# Mutating a minibinder against FliW

The target was the flagellar assembly factor FliW from Verrucomicrobiota: MKVAPDSQAEKQVWIKPMEFELPGGLIGLEDATRFELLINEEEEPFMWIRAVERHELGFVVIEPSAILNDYDVEIADDDAKGLEIQGADDAIVLNIVTLKDDDIESATVNLIGPIVLNRRTLKGKQVIAANYMKFSARHPLLAESAVATNS

The starting design was a 71-residue minibinder: QLKYEERDYDENGKLGNPENAPRFKRERELFSKEVMALLDSDDASQEKLEAIYDKYPFFASFGIGPFRLLN

Modelled complex:
Amino acid sequence: MKVAPDSQAEKQVWIKPMEFELPGGLIGLEDATRFELLINEEEEPFMWIRAVERHELGFVVIEPSAILNDYDVEIADDDAKGLEIQGADDAIVLNIVTLKDDDIESATVNLIGPIVLNRRTLKGKQVIAANYMKFSARHPLLAESAVATNS
Amino acid sequence: QLKYEERDYDENGKLGNPENAPRFKRERELFSKEVMALLDSDDASQEKLEAIYDKYPFFASFGIGPFRLLN
């Protein structure tokens, strides 16, 4: 018997999954191109993305505005062009959260490799931020500032 | 000056030497193969997934950490 999220998942209220495409997949997992966004109200602001063709493959994600005050990520011109994004209002930004042993205090968020979706086409790409030097790939989740905790 | 694409990152996920791009590409490909083989097996576990990340420190420096296996 699992005492894990499976029994919680059966009782959870999933908001209707939103499907989206990453034609290039994720960095290192390029063959997974179709995903669904899964939201459980009890886990907000955390969400899941899950590969449609391989349901074992899931990632915890967050919209950065939910926990960060100053994440001013910049998208390279070539990436913005390929995604048909002309301004911030065109985009949904999701950042991958990594948990070690389900320990929230050691959790990190990848601020240099956001997933960027065009909110109209629901097609996106995991990009390397054009201003990546300002951020960490292993930003402590509980830190309030994206750029620097003491800067 | 130097613009670093994803292929040019060093093992710490920061501005790196462009000469490291072949190593990043190779680790990315090996990581992908091992993860997909694990997912195709009957023996997948979170511990085995995390061990794959540990084998490829240059790739892992992106902070694309171990994903969660969903059941």

Every structure and effect described here was predicted, with no input from binding measurements.

## The third helix and the loop beyond it

The first step made two mutations in the binder, E6H and F62L. Glu6 had no stable contact, while Phe62, in the third helix, lay against target Ile128 and hydrogen-bonded through its backbone to Asn110. The pair scored level with the starting design, which remained the baseline. His6 found no partner, and in a shifted pose Leu62 met target Ile112, suggesting that another hydrophobic residue could serve here.

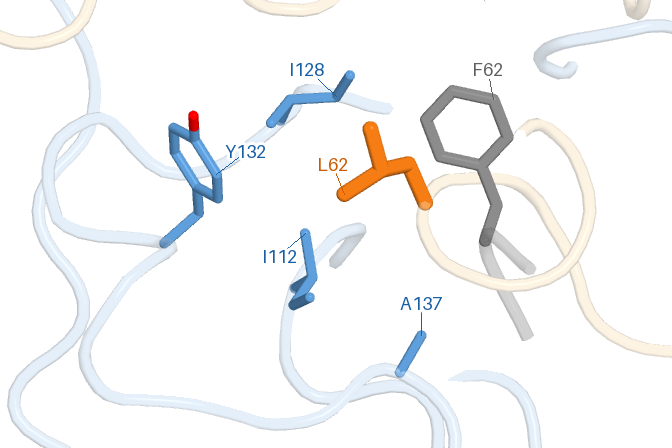
F62L near target Ile112 and Ile128, with the old side chain in gray, the new one in orange and target residues in blue. Throughout, dashed lines are the polar contacts of just the one model drawn; the text goes by what most predictions agree on, which may be fewer bonds.

Next came S32N and I64Q. Ser32, in the first helix, hydrogen-bonded to the backbone of target Gly28, and the loop residue Ile64 rested on target Ile27. Predicted affinity was higher, and both mutations entered the baseline. Asn32 hydrogen-bonded to target Glu30. Gln64 lay against target Phe59 and Ile96 and hydrogen-bonded to Gln126 and the Ile27 backbone. Glutamine may have suited this mixed pocket by offering a nonpolar stem with a polar tip.

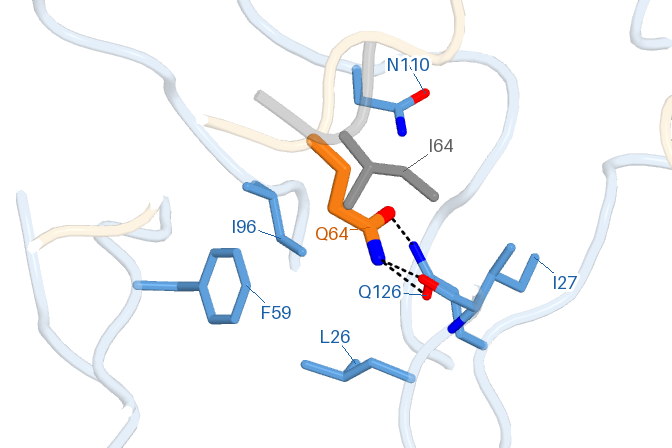
I64Q among target Ile27, Phe59, Ile96 and Gln126.

E11D, F62N and F67V followed together. Glu11 grazed target Arg138, Phe62 now contacted target Ile27, Ile112 and Ile128, and Phe67, in the loop after the third helix, sat on target Leu29, Leu57 and Phe59. The variant scored below the baseline and was dropped. It could not be placed reliably, perhaps because removing both rings left too little to cover these hydrophobic surfaces.

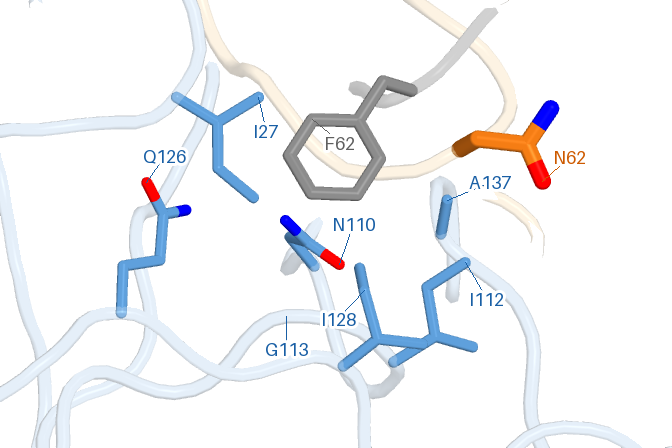
F62N near target Ile27, Asn110, Ile112 and Ile128.

A60Y and G63I enlarged two small residues. Ala60 only brushed target Arg138, and Gly63 lay loosely near target Thr98, Asn110, Ala137 and Arg138. This design was predicted to bind more tightly and became the baseline. Tyr60 leaned on Arg138, Ile63 reached target Ile27, and both hydrogen-bonded to Arg138 through their backbones. The added bulk probably filled unused space, though the credit could not be divided.

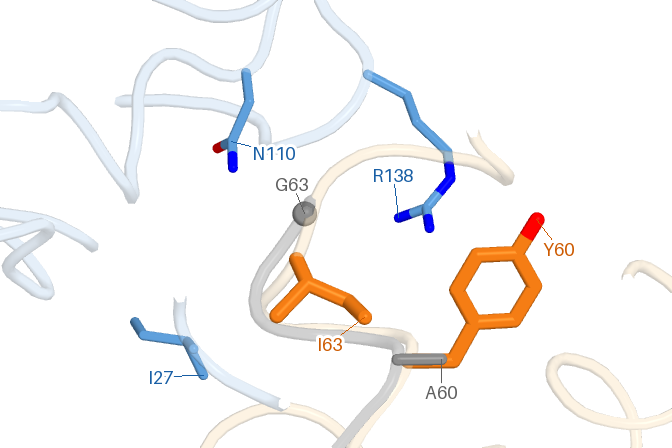
G63I and A60Y near target Ile27, Asn110 and Arg138, with the old binder overlaid on the new pose.

## Around the target's Leu29 and Arg54

The fifth step combined D40S and F59N. Asp40, in the first helix, formed a salt bridge with target Arg54, and the binder's Phe59 covered target Ile27 and Gly28. Predicted affinity was much lower, so neither was kept. No dependable pose emerged. Serine gave up the charge and asparagine the hydrophobic ring, and either loss could have been responsible.

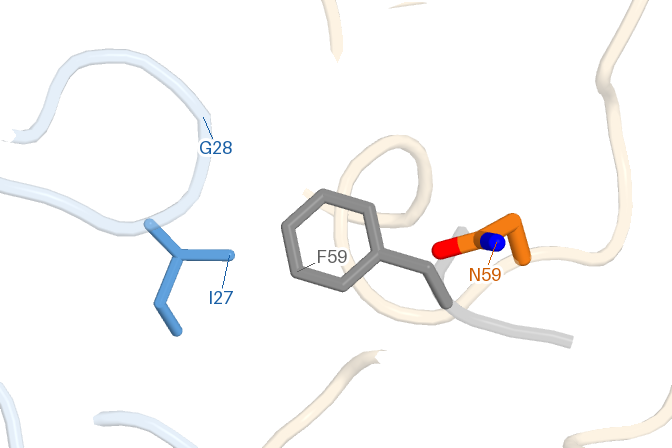
F59N beside target Ile27 and Gly28.

M36L and F67M exchanged one hydrophobic residue for another at each site. Met36 touched target Leu29 and Arg54, while Phe67 occupied the patch of target Leu29, Leu57 and Phe59. The combination was computed to be strongly unfavorable and was discarded. The binding mode became uncertain, hinting that shape mattered here as well as hydrophobicity: leucine has less reach than methionine, and methionine lacks a ring's flat face.

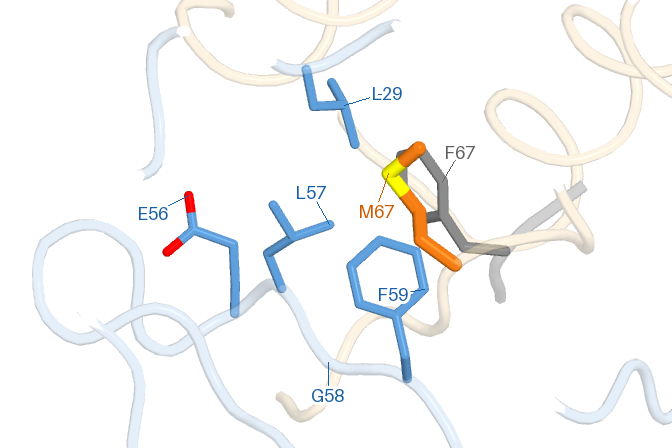
F67M near target Leu29, Leu57 and Phe59.

Then came R28N and L70F. The binder's Arg28 lay along target Gly28 and formed a salt bridge with Glu30. Leu70, near the binder's C-terminus, nestled against target Trp48, Glu56 and Gly58. The pair scored far below the baseline and was set aside. In an altered pose, Asn28 hydrogen-bonded to the Gly28 backbone, and Phe70 met target Trp48, Arg50 and His55. The missing charge pair and a ring ill suited to leucine's site were both plausible causes.

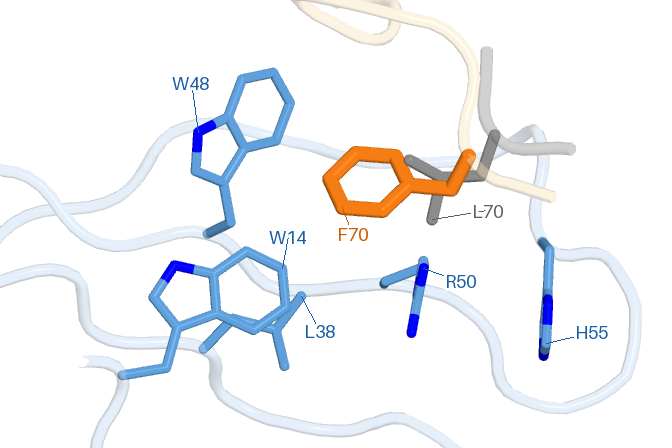
L70F near target Trp48, Arg50 and His55, with the old binder overlaid on the new pose.

In the eighth step, L39Q accompanied L69V. Leu39, on the first helix, pressed against target Arg54, Glu56 and Leu57, whereas Leu69 only skimmed Glu56. The variant was predicted to bind much more weakly and was not retained. Its position on the target was unresolved. Leu39 had been more engaged, making the polar replacement there the likelier culprit.

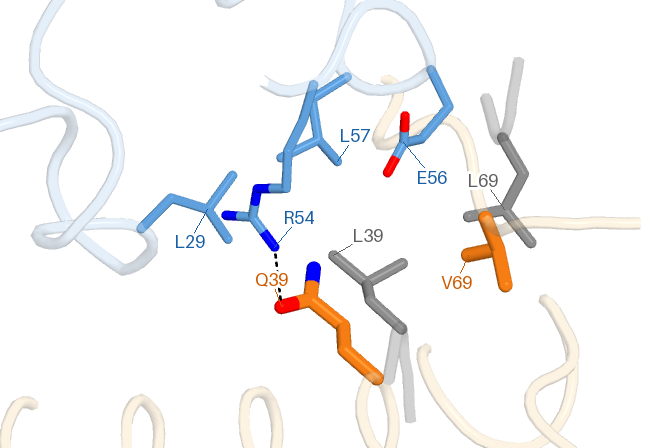
L39Q and L69V near target Arg54, Glu56 and Leu57.

Y9L and V35F changed Tyr9, by then without a lasting contact, and Val35, which touched target Leu29. Their computed effect was strongly unfavorable, and the baseline stood. Leu9 made no contact. Phe35 still reached Leu29, but the binder's neighboring Met36 no longer did, and its Leu15 left target Tyr132. The larger ring may have crowded a spot that valine already filled.

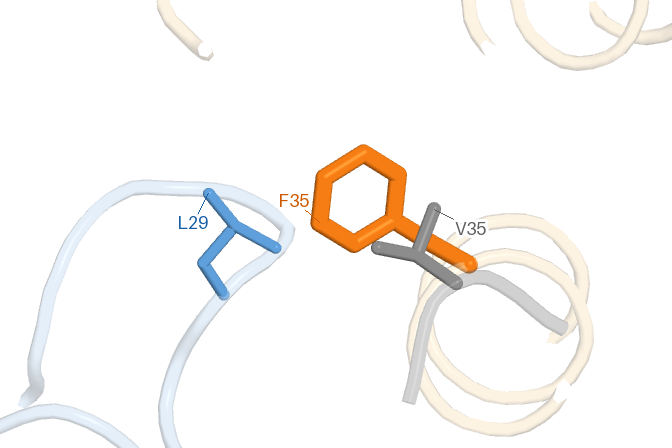
V35F beside target Leu29.

N20Y was tested with N32S, a return to the original serine. Asn20, in the binder's long early loop, had no regular partner, and Asn32 lay on target Gly28 and hydrogen-bonded to its backbone. Predicted affinity fell sharply, and both were rejected. Ser32 hydrogen-bonded to target Glu30, while Tyr20 and the binder's Asn17 engaged target Asp78. However, the pose moved and the binder's Val35 lost target Leu29, so the new loop contacts may have come at the expense of helix packing.

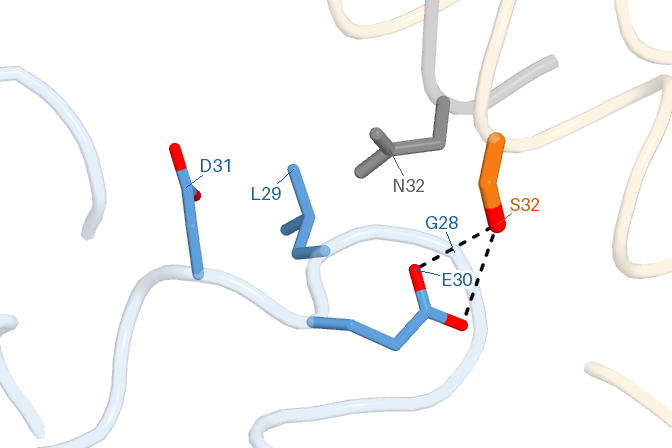
N32S beside the target loop from Gly28 to Asp31.

The following step paired Y60E with F67Y. Tyr60 rested on target Arg138, and Phe67 on target Leu29, Leu57 and Phe59. This design scored well below the baseline and went no further. The binder shifted, with Glu60 forming a salt bridge to Arg138 and Tyr67 losing Leu29. The charge pair apparently could not offset the lost packing, and tyrosine's hydroxyl may have been awkward in the hydrophobic patch.

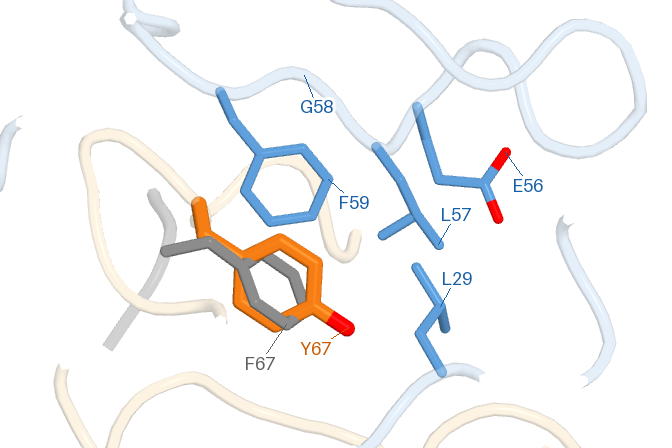
F67Y near target Leu29, Leu57 and Phe59.

M36F, L39I and S61Q arrived together. Met36 contacted target Leu29 and Arg54, Leu39 contacted target Arg54, Glu56 and Leu57, and Ser61 grazed target Ala137 and Arg138. The trio was computed to be favorable and formed the new baseline. Phe36 kept methionine's partners and added target Asp31 and Leu57. Ile39 held Glu56 and Leu57, while Gln61 stayed peripheral. The ring's broader coverage was an appealing explanation, although no variant tested it alone.

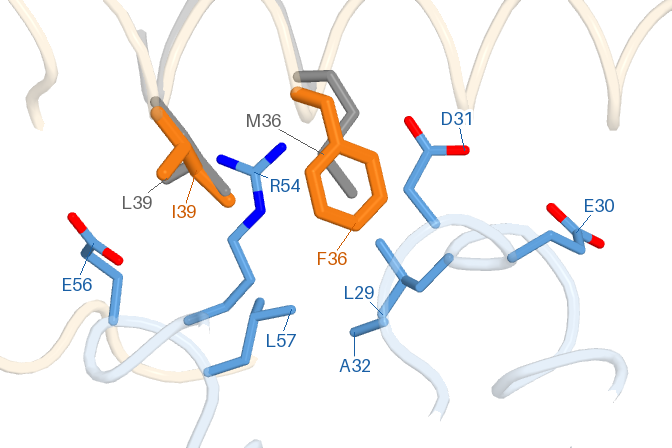
M36F and L39I near target Leu29, Asp31, Arg54, Glu56 and Leu57.

## The target's Gly28 and the interface edges

E6D and F59V altered the unengaged Glu6 and the binder's Phe59, which lay over target Ile27 and Gly28. Predicted affinity was lower, leaving the baseline unchanged. Asp6 gained a salt bridge with target Arg138, but Val59 made no consistent contact. Valine, though hydrophobic, was probably too short to stand in for the ring.

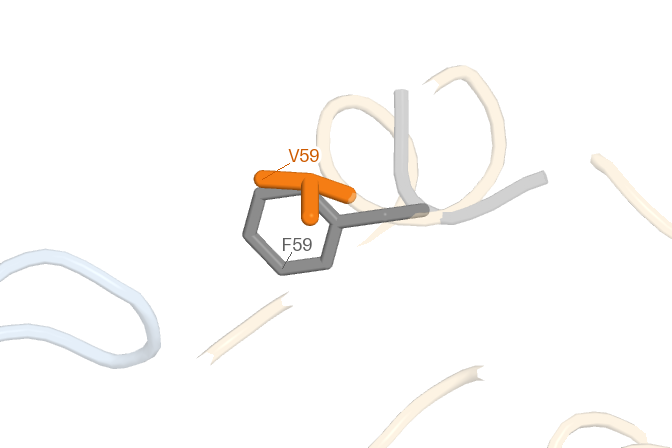
F59V, with the old binder overlaid on the new pose and no target residue close enough to draw.

E6D appeared again, now with N12D and F31L. Neither Glu6 nor Asn12 had a steady partner, while Phe31, in the first helix, covered target Gly28 and Leu29. The variant was predicted to bind far more weakly and was dropped. In a displaced pose, Asp6 had no partner, Asp12 brushed target Ala137, and Leu31 scarcely reached Gly28. Glycine leaves its backbone exposed, and a flat ring probably covered it better than leucine did.

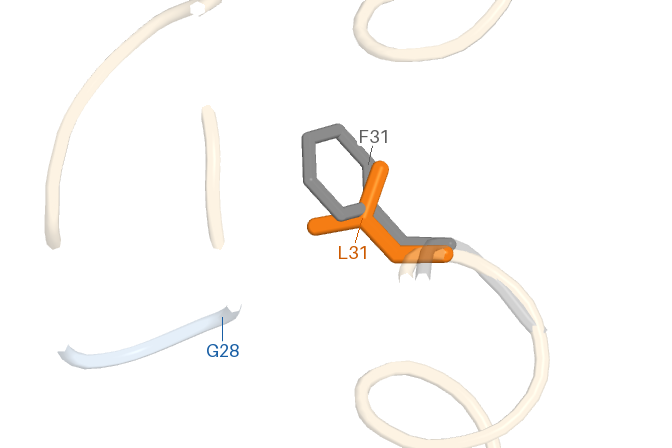
F31L near target Gly28, with the old binder overlaid on the new pose.

D40H and Y60F changed two residues facing arginines: Asp40 paired with target Arg54, and Tyr60 lay on target Arg138. The result scored far below the baseline, and neither was adopted. No trustworthy pose was found. Phenylalanine preserved the ring, so suspicion fell mainly on the lost negative charge, though a role for tyrosine's hydroxyl could not be excluded.

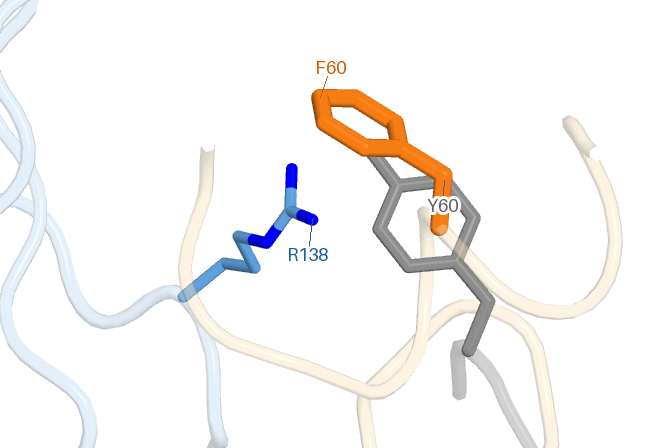
Y60F beside target Arg138.

D40K was then combined with L70H. Asp40 bridged to target Arg54, while Leu70 contacted target Trp48, Glu56 and Gly58 and shared a backbone hydrogen bond with Glu56. The pair was computed to be highly unfavorable and was discarded. Neither new residue held on to the target. Lysine would be expected to repel Arg54, and histidine probably matched leucine's site poorly in shape and polarity.

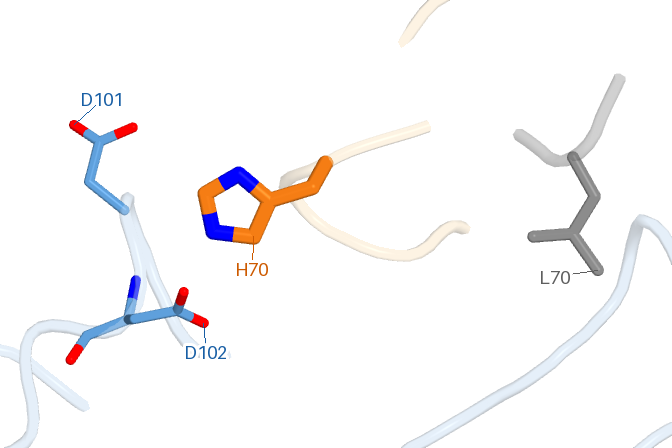
L70H near target Asp101 and Asp102, with the old binder overlaid on the new pose.

Y4N and N17R changed the binder's early loop, where Tyr4 skimmed target Tyr132 and Asn17 skimmed target Ile128. Predicted affinity was essentially unchanged, and the baseline stayed. Asn4 had no partner. Arg17 formed a salt bridge with target Asp79 but also approached target Lys125, so attraction and repulsion may have canceled.

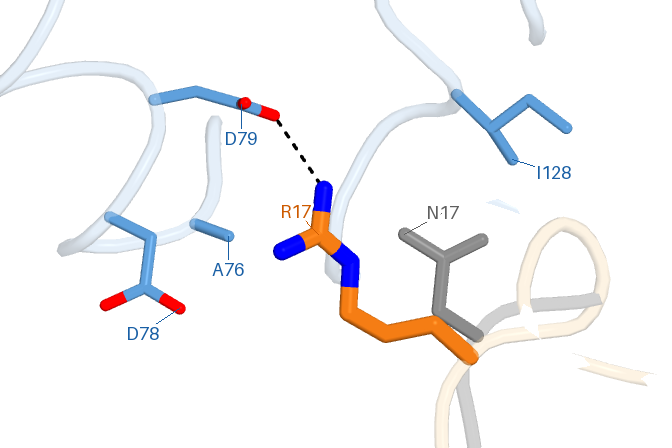
N17R near target Asp78, Asp79 and Ile128.

L15F and R28G replaced Leu15, in light contact with target Met133, and the binder's Arg28, which lay on target Gly28 and paired with Glu30. This design was predicted to bind much more weakly and was not kept. Phe15 found no partner, the new glycine hardly touched the target, and the binder's Pro18 lost target Ile128 and Tyr132. Glycine removed the salt bridge and may also have loosened the helix.

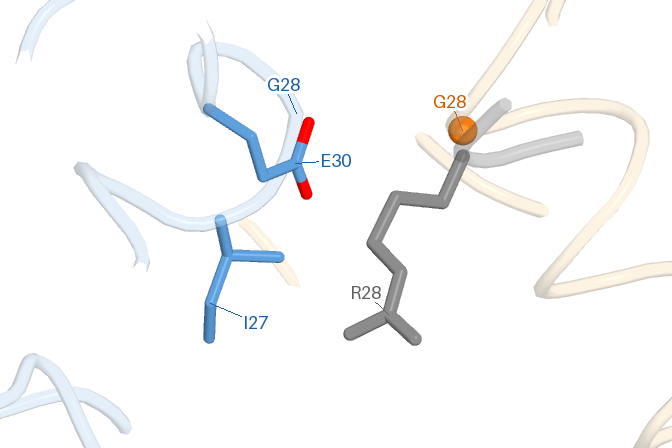
R28G near target Ile27, Gly28 and Glu30, with the old side chain and its replacement shown.

Y60A and Q64P changed Tyr60, which leaned on target Arg138, and Gln64, which touched target Ile96 and hydrogen-bonded to Asn110 and Gln126. The variant scored below the baseline and was set aside. Ala60 kept the backbone hydrogen bond to Arg138 but not the packing. Pro64 contacted Ile96 and Asn110 without hydrogen-bonding. Either loss could have explained the decline.

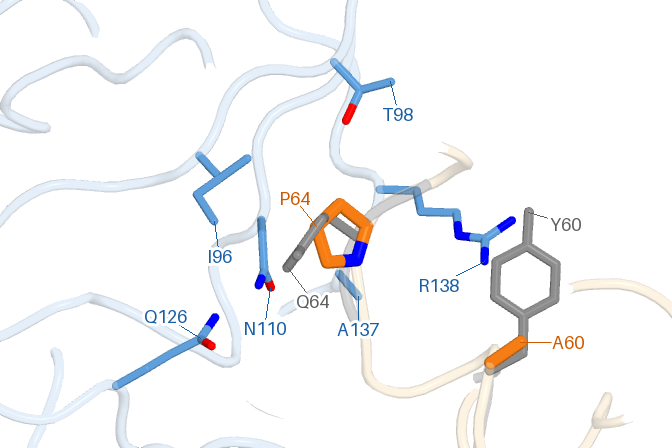
Q64P and Y60A near target Ile96, Asn110, Gln126 and Arg138.

## What FliW wants from a binder

The best design came from the twelfth step and carried S32N, M36F, L39I, A60Y, S61Q, G63I and I64Q. It scored far above the start, with a confidently predicted interface.

Its sequence was: QLKYEERDYDENGKLGNPENAPRFKRERELFNKEVFALIDSDDASQEKLEAIYDKYPFFYQFIQGPFRLLN

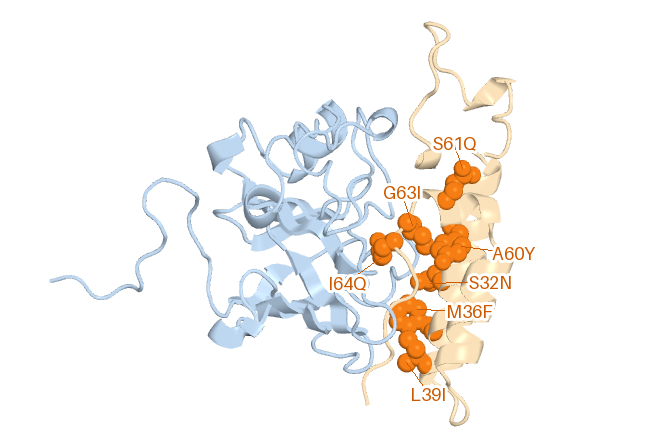
The final complex, with the target in pale blue, the binder in pale orange and side chains that differ from the start as orange spheres.

Because mutations always came in groups, preferences at single positions remain inferences. The predictions favored a hydrophobic core over the target's Ile27, Gly28, Leu29 and Leu57, with phenylalanine at binder positions 31, 36, 59 and 67. Around those rings, they favored aliphatic residues: Val35 on target Leu29, Ile39 on Leu57, Ile63 on Ile27 and Leu70 beside Trp48.

At the rim, the predictions favored a positive charge at binder position 28 for target Glu30, a negative charge at 40 for target Arg54, and tyrosine at 60 against target Arg138. Amides suited position 32, by target Glu30 and Asp31, and position 64, by target Asn110 and Gln126.

The predictions argued against shrinking the core rings or making them polar, enlarging Val35, putting a ring at 70, or giving up either salt bridge. New polar contacts from the binder's early loop brought no dependable benefit and never made up for lost packing in the core.